# Varying an antibody Fv against a Pseudonocardia S1 motif protein

The surface covered by this antibody Fv lay across several strands, their adjoining loops and a short helix of an S1 motif domain-containing protein from Pseudonocardia. It offered a hydrophobic patch, exposed backbone groups and a pair of arginines.

Target sequence: MSEPHRSTPEQAWQQFLTDQCGRAPIEGVVTSVVPFGAFVRLGGGVDGILHISEWAREPQPGEIVTVRIIALDLTRRRVGLTTA

Starting Fv: VH: EVQLVESGGGLVQPGRSLRLSCTASGFTFSDYSMSWVRQAPGKGLEWVAEIRNKKKSYHTEYAESVKGRFTISRDDSKSIVYLQMNSLRTEDTALYYCTRVDYGSDVSSDFKDGAMDVWGKGTTVTVSS VL: DIQMTQSPSSVSASVGDRVTITCRASQSIDDALNWYQQKPGKAPKLLIYAADRLESGVPSRFSGSGSGTDFTLTISSLQPEDFASYFCQQTWSNPVTFGGGTKVEME

Predicted starting complex, target first:
């Protein structure tokens, strides 16, 4: 039995930020690696980018990484990440 | 003032070699990736090669059309990037630009995607019989 | 390789016109798209990076939009110095590729 109404993408994003604000490292899955960084799926429909300057070793797609949120892009609903 | 100045272009016969140089000034050269982009007469832009900075182990990438024939390299002590072009073909005829590639320093201070924020004026390579 | 299809190939416009140029990627490139201006006999100059971020020193009449596969460069009120060719560039995947260009010329 599903709920008759689910949260919108905007509501899920706001809930993720509320849950993670001020928190220590979190785990995410690398979804793609591009010349300027790595995209990381953090759960709850939230994506982050681990900028190329934030790693010593290039991560691989599918790799689980431990990261911390260091920046927010509310327009793109995306977080900037660093390694934990 | 940030500046890139290319040299070493000229007229050569097919099968010969040329070495292009790009002298950089006005910025901390060792912090940046560098690339070469070419533009054949009356044509669009074609990426040729890129070399990353020391932090990224000077990693290089090449367009398929030049792989195995061209070699990009750099000398951080002289602030110079090079393009060694071997086995030149007529289709390599173009104006060759040196570019600075900006990946930014971190997400919190700069959100860059590898844009080419500085270009030289180019040096012409003509490969003709 | 990611192909960038740019349209129109040319546009005739007058000072004061709104000019819109489009760029389409053959696959999603998120927002990894840059715009360059090239005047005859000159090197390209960066205008917009990351789809919609204005490079320092570029007039605010230039703006970019889009994500995924479809991107737009807009000049809100064309000035005499804006007659030039414009190129998009994707940086999502090597090889880096450019659109074929749009020449904006005086009507």
């Amino acid at each position: 039995m599903s709920e008759p109404h689910r949260s919108t993408p905007e509501q899920a994003w706001q809930q993720f930020l509320t849950d993670q604000c001020g928190r220590a490292p979190i785990e995410g899955v690398v979804t793609s690696v591009v010349p300027f960084g790595a995209f990381v799926r953090l759960g709850g429909g939230v994506d982050g980018i681990l900028h190329i300057s934030e790693w010593a070793r290039e991560p691989q797609p599918g790799e689980i990484v431990t990261v911390r949120i260091i920046a927010l892009d509310l327009t793109r609903r995306r977080v900037g990440l660093t390694t934990a | 003032e940030v500046q890139l100045v290319e040299s070493g272009g000229g007229l050569v016969q097919p099968g010969r070699s040329l070495r292009l140089s790009c002298t950089a000034s006005g910025f901390t050269f060792s912090d940046y990736s560098m690339s070469w982009v070419r533009q054949a007469p009356g044509k669009g832009l074609e990426w040729v090669a890129e070399i990353r900075n020391k932090k990224k182990s000077y990693h290089t990438e090449y367009a398929e059309s030049v792989k195995g024939r061209f070699t990009i390299s750099r000398d951080d002590s002289k602030s110079i990037v090079y393009l060694q072009m071997n086995s030149l073909r007529t289709e390599d005829t173009a104006l060759y630009y040196c570019t600075r590639v900006d990946y930014g320093s971190d997400v919190s201070s700069d959100f860059k995607d590898g844009a080419m924020d500085v270009w030289g004026k180019g040096t012409t390579v003509t490969v003709s019989s | 390789d990611i192909q960038m299809t740019q349209s129109p190939s040319s546009v005739s416009a007058s000072v004061g016109d709104r000019v819109t140029i489009t760029c389409r990627a053959s696959q999603s490139i998120d927002d990894a798209l840059n715009w360059y201006q090239q005047k005859p006999g000159k090197a390209p100059k960066l205008l917009i990076y990351a789809a919609d971020r204005l490079e320092s020193g570029v007039p605010s009449r230039f703006s970019g939009s889009g994500s995924g596969t479809d991107f737009t460069l807009t000049i809100s009120s064309l000035q005499p110095e804006d007659f030039a060719s414009y190129f998009c560039q994707q940086t999502w995947s090597n090889p880096v590729t450019f659109g074929g260009g749009t020449k904006v010329e005086m009507e």

Heavy- and light-chain residues carry the prefixes H: and L:, target residues have no prefix, and numbering runs sequentially along each chain. All structures, and every gain or loss in binding, were computed predictions that no experiment checked. Each step made one change to the incumbent, the best design up to that point.

## Step 1: L:A32I

L:Ala32 in CDR-L1, which rested against the target's loop residue Phe36, was enlarged to isoleucine. The variant ranked far lower than the start. It could not be placed reliably on the target, so crowding by the branched side chain was only a possible explanation.

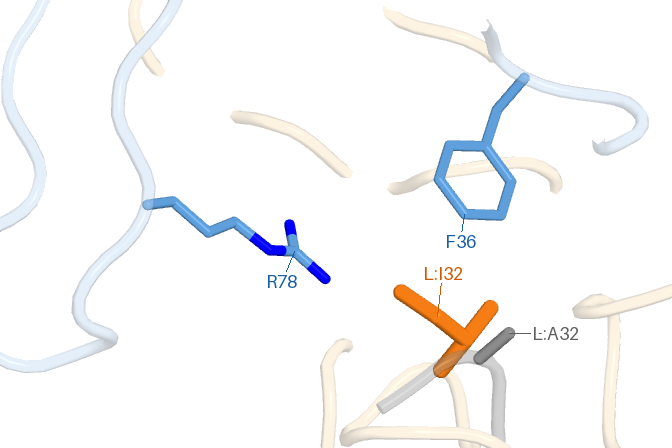
L:A32I beside Phe36 and Arg78, with the old side chain gray, the new one orange and target residues blue. Dashes in these pictures mark polar contacts in a single prediction; the discussion ignores those that don't recur across predictions.

## Step 2: H:Y103I

Isoleucine replaced H:Tyr103 in CDR-H3, whose ring lay against Pro35 and Phe36 while its backbone hydrogen-bonded to His51. The calculation strongly disfavored this change and gave no dependable model of the complex. A short, branched side chain probably could not stand in for a flat ring.

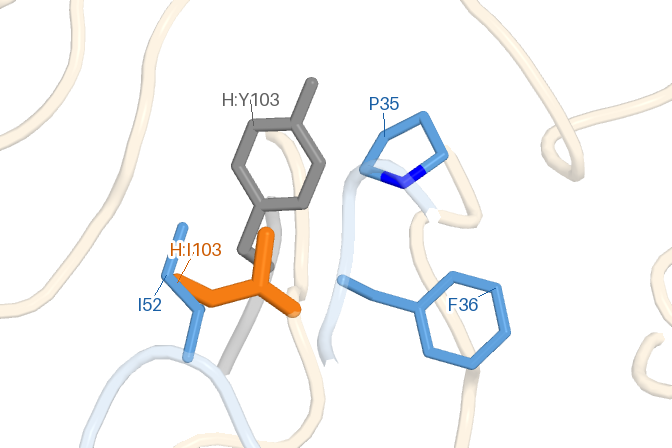
H:Y103I with Pro35, Phe36 and Ile52.

## Step 3: H:Y103W

The same tyrosine, over Pro35 and Phe36, next became tryptophan. This variant was far inferior by the score, and the start remained the incumbent. The binding geometry was again uncertain, but aromatic character alone seemed insufficient, perhaps because the double ring was too large.

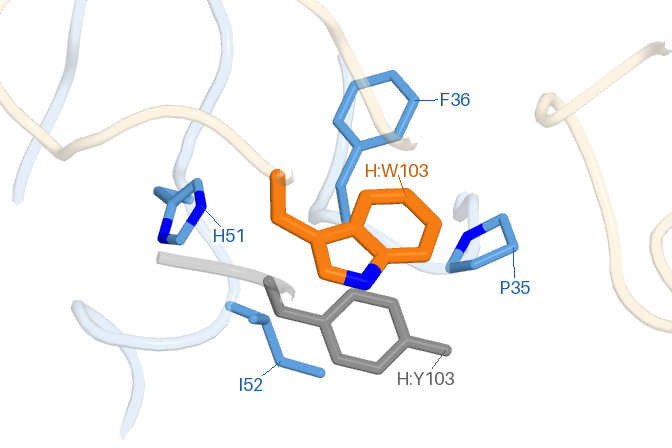
H:Y103W with Pro35, Phe36, His51 and Ile52.

## Step 4: L:N94Y

L:Asn94 in CDR-L3, which only grazed Pro35, was changed to tyrosine. The design ranked higher and became the incumbent. The new ring settled against Pro35, and since aromatic faces pair well with proline rings, that contact was the likely source of the gain.

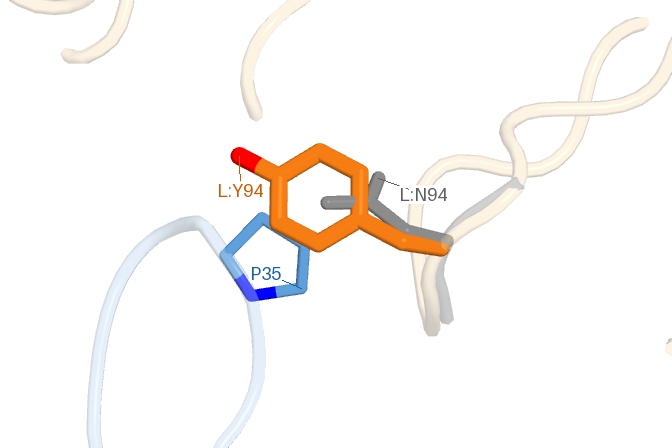
L:N94Y next to Pro35.

## Step 5: H:D106G

Glycine replaced H:Asp106, a CDR-H3 residue in marginal contact with His51 and the helix residues Ser53 and Glu54. The calculation favored the change, and it was carried forward. Contact stayed marginal and did not explain the result. Removing a negative charge near Glu54, or freeing the loop backbone, may have helped.

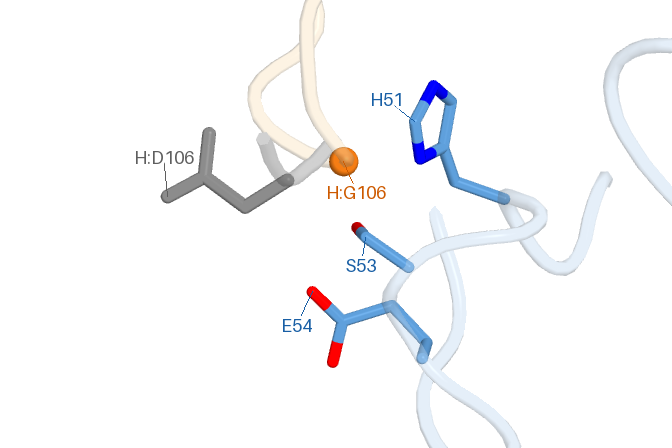
H:D106G with His51, Ser53 and Glu54.

## Step 6: H:G104K

H:Gly104 in CDR-H3, which brushed His51, received a lysine side chain. The result was inferior by the score and was dropped. Lysine made no more contact than glycine had, so the cost may have come from restricting the loop's shape.

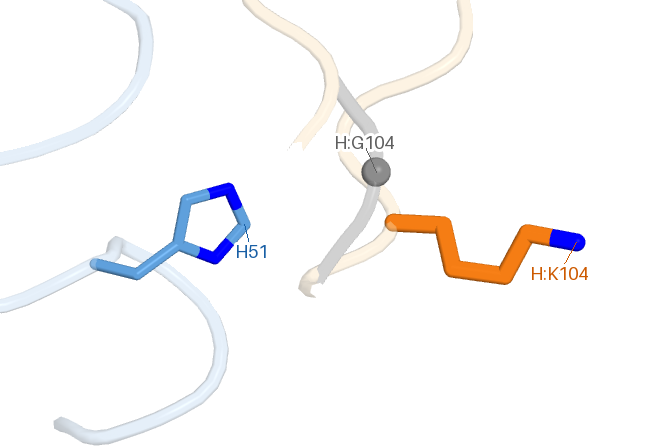
H:G104K near His51.

## Step 7: H:D113R

H:Asp113 in CDR-H3 leaned on Phe36, and changing it to arginine reversed its charge. This design ranked far higher and took over as the incumbent.

Arginine kept the Phe36 contact but sat near Arg76 and Arg78, where like charges would ordinarily repel. The new bonds appeared elsewhere: the H:Gly106 backbone hydrogen-bonded to His51 and Ser53, and H:Ser109 to the backbone of Leu72. This suggested that better seating of the whole loop outweighed any repulsion.

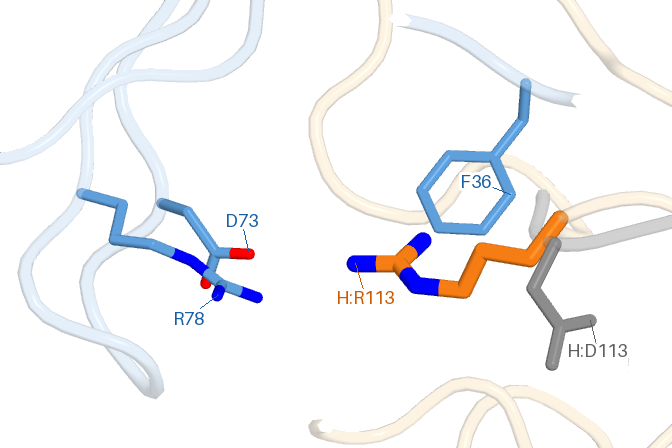
H:D113R with Phe36, Asp73 and Arg78.

## Step 8: H:R113L

The new H:Arg113, against Phe36, was exchanged for leucine. The calculation heavily disfavored it, so arginine stayed. Leucine still touched Phe36, but H:Phe111 lost its own contact with that ring, and L:Asp30 parted from Phe39. A hydrophobic side chain was apparently not enough to preserve the surrounding fit.

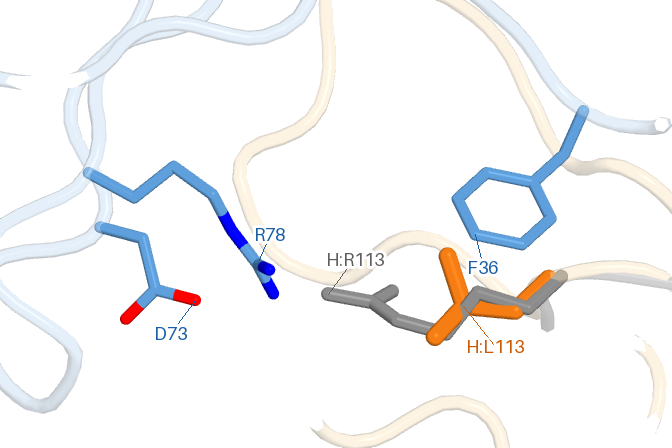
H:R113L with Phe36, Asp73 and Arg78.

## Step 9: L:T91A

L:Thr91 in CDR-L3, at the fringe of Pro35 and Phe36, was trimmed to alanine. The two designs ranked about level, and the incumbent was retained. Alanine was just as peripheral, suggesting that the threonine hydroxyl contributed little.

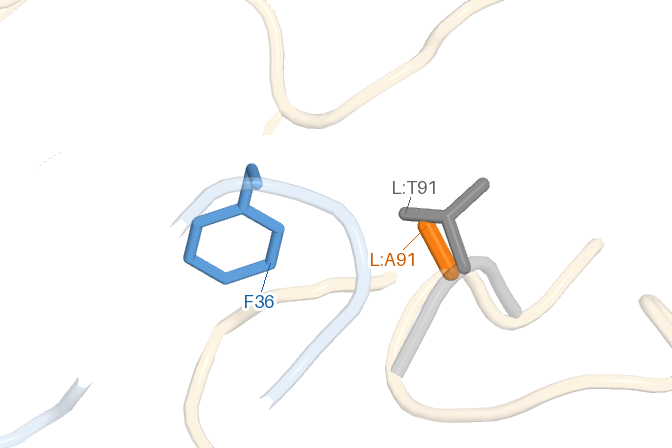
L:T91A near Phe36.

## Step 10: H:R113E

Glutamate replaced H:Arg113, which touched Phe36 close to Arg76 and Arg78. The variant ranked lower and was set aside. The Phe36 contact survived, but H:Ser109 lost its hydrogen bond to Leu72 and its contact with Asp73. Complementing the nearby charges seemed to matter less than holding the loop in place.

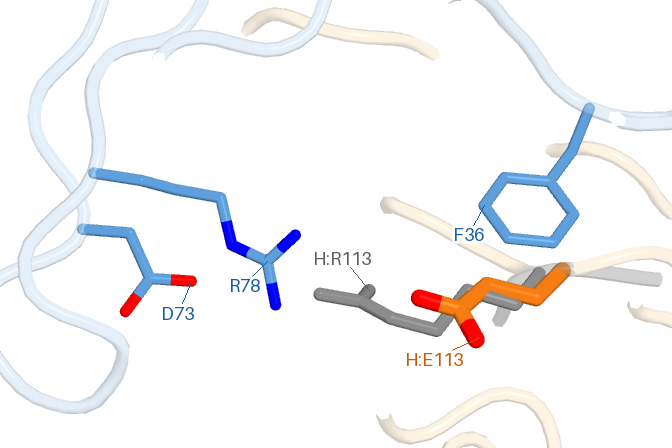
H:R113E with Phe36, Asp73 and Arg78.

## Step 11: H:F111I

H:Phe111 in CDR-H3, which spanned Phe36 and the strand residues Ile49 and His51, became isoleucine. By the score this was inferior, and phenylalanine was kept. Isoleucine reached only His51, so the penalty probably reflected lost hydrophobic packing.

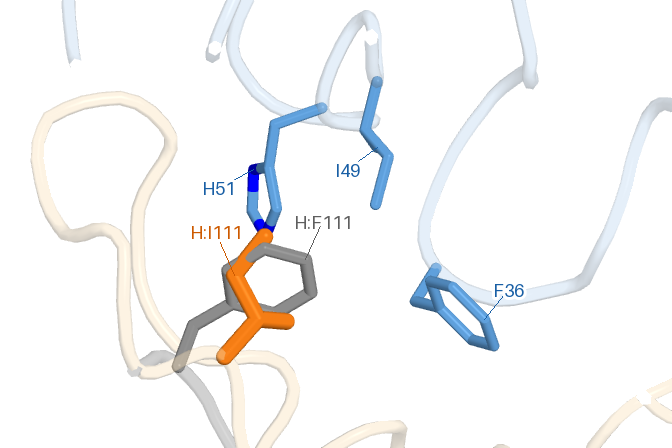
H:F111I among Phe36, Ile49 and His51.

## Step 12: H:R52M

Methionine replaced H:Arg52 in CDR-H2, which donated a hydrogen bond to the Pro35 backbone. The calculation had no clear preference, leaving the incumbent in place. Methionine gave up that bond and lay against the target's Ile52, plausibly an even trade of polar for nonpolar contact.

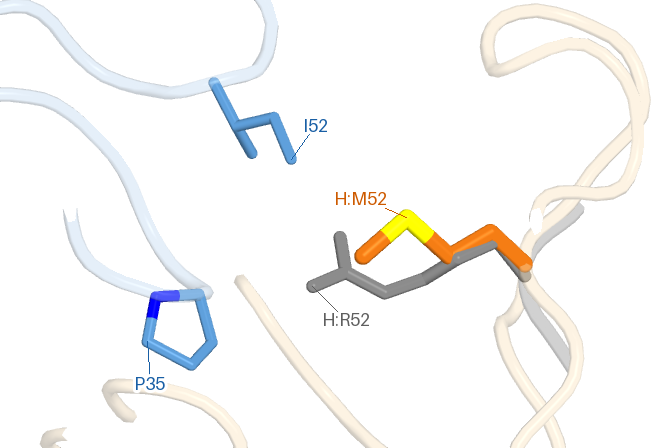
H:R52M with the target's Pro35 and Ile52.

## Step 13: H:R113N

H:Arg113, on Phe36, was shortened to neutral asparagine. This change was disfavored by the calculation and was not adopted. Asparagine still met Phe36, but H:Phe111 no longer did. Every residue tried at this position touched Phe36, so arginine's advantage probably lay in its effect on neighboring contacts.

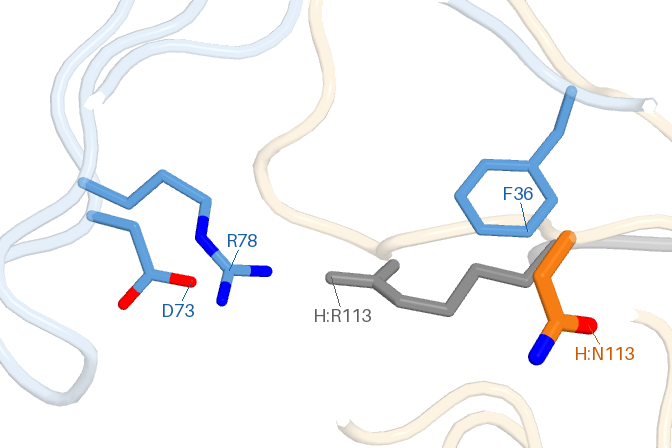
H:R113N with Phe36, Asp73 and Arg78.

## Step 14: L:T91V

L:Thr91, still skimming Pro35 and Phe36, was swapped for the similarly shaped valine. The ranking was essentially unchanged, and threonine remained. Valine added no real packing, and the H:Gly106 backbone bond to His51 disappeared without evident cost.

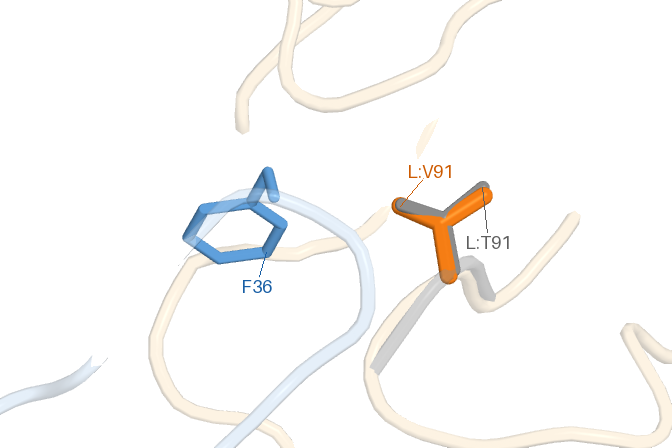
L:T91V near Phe36.

## Step 15: L:D31Q

L:Asp31 in CDR-L1 lay against Arg76 and formed salt bridges with it and Arg78. With glutamine in its place, the design ranked lower and was discarded. Glutamine touched and hydrogen-bonded to Arg76, and the H:Gly104 backbone gained a bond to His51. These neutral interactions apparently could not repay the lost salt bridges.

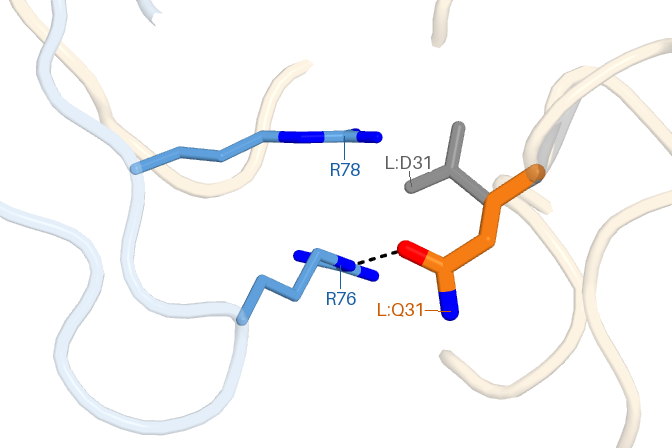
L:D31Q facing Arg76 and Arg78.

## Step 16: L:A50D

Aspartate replaced L:Ala50 in CDR-L2, whose backbone hydrogen-bonded to Arg76. The incumbent remained superior by the score. Aspartate scarcely reached Arg76, forming no salt bridge and losing the backbone bond. H:Ser109 also let go of Leu72 and Asp73, and L:Asp30 of Phe39, suggesting that the larger, charged side chain disturbed the wider fit.

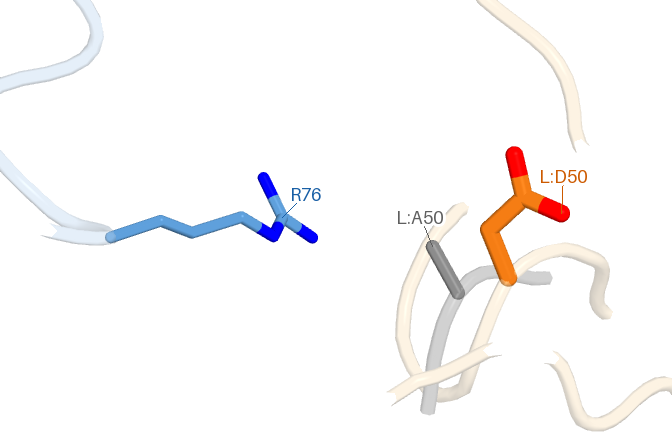
L:A50D beside Arg76.

## Step 17: H:Y103F

H:Tyr103, lying on Pro35 and Phe36 with its backbone bonded to His51, lost its hydroxyl to become phenylalanine. The variant was comparable by the score, so tyrosine stayed. Phenylalanine preserved those contacts and also reached Ile52. Taken with the isoleucine and tryptophan results, this implied that the six-membered ring mattered and the hydroxyl was dispensable.

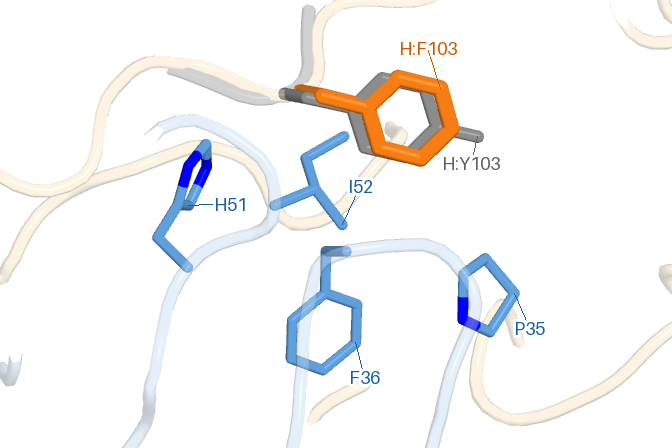
H:Y103F with Pro35, Phe36, His51 and Ile52.

## The final design: H:D106G/H:D113R/L:N94Y

The best design overall was the incumbent established in step 7, which ranked far higher than the start and had a confidently modelled interface.

Final Fv: VH: EVQLVESGGGLVQPGRSLRLSCTASGFTFSDYSMSWVRQAPGKGLEWVAEIRNKKKSYHTEYAESVKGRFTISRDDSKSIVYLQMNSLRTEDTALYYCTRVDYGSGVSSDFKRGAMDVWGKGTTVTVSS VL: DIQMTQSPSSVSASVGDRVTITCRASQSIDDALNWYQQKPGKAPKLLIYAADRLESGVPSRFSGSGSGTDFTLTISSLQPEDFASYFCQQTWSYPVTFGGGTKVEME

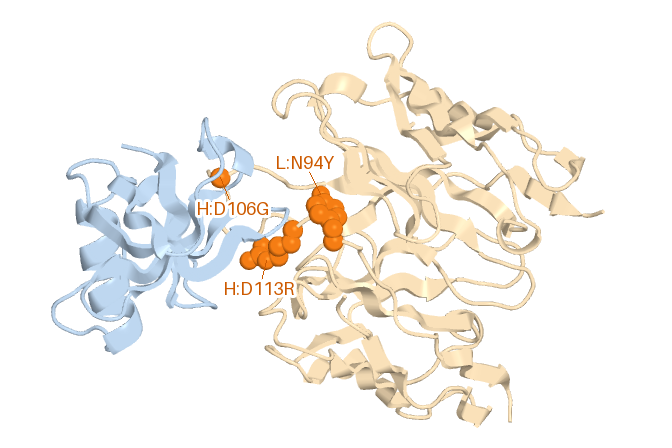
The whole final complex, with the target pale blue, the binder pale orange and side chains that differ from the start as orange spheres.

## What the predictions favored against this target

The predictions favored aromatic rings around the target's Pro35 and Phe36: tyrosine or phenylalanine at H:103, phenylalanine at H:111 and tyrosine at L:94. Beside them, L:32 did better as a small alanine. L:Trp92 covered Val34 and Phe39, and H:Lys56 bonded to the backbone of Ile52 and Trp55, though neither was varied.

Arg76 and Arg78 were met by light-chain aspartates at L:30, L:31 and L:52, of which only L:31 was tested. In CDR-H3, predicted binding was best with glycine at H:106 and arginine at H:113, a pairing accompanied by hydrogen bonds to His51, Ser53 and Leu72. L:91 and H:52 tolerated the alternatives tried.

The changes to avoid were added bulk at L:32, lysine at H:104, isoleucine at H:103 or H:111, tryptophan at H:103 and loss of the charge at L:31. Acids at L:50 and H:113 were also disfavored, so nearness to a target arginine was not sufficient reason to add a negative charge.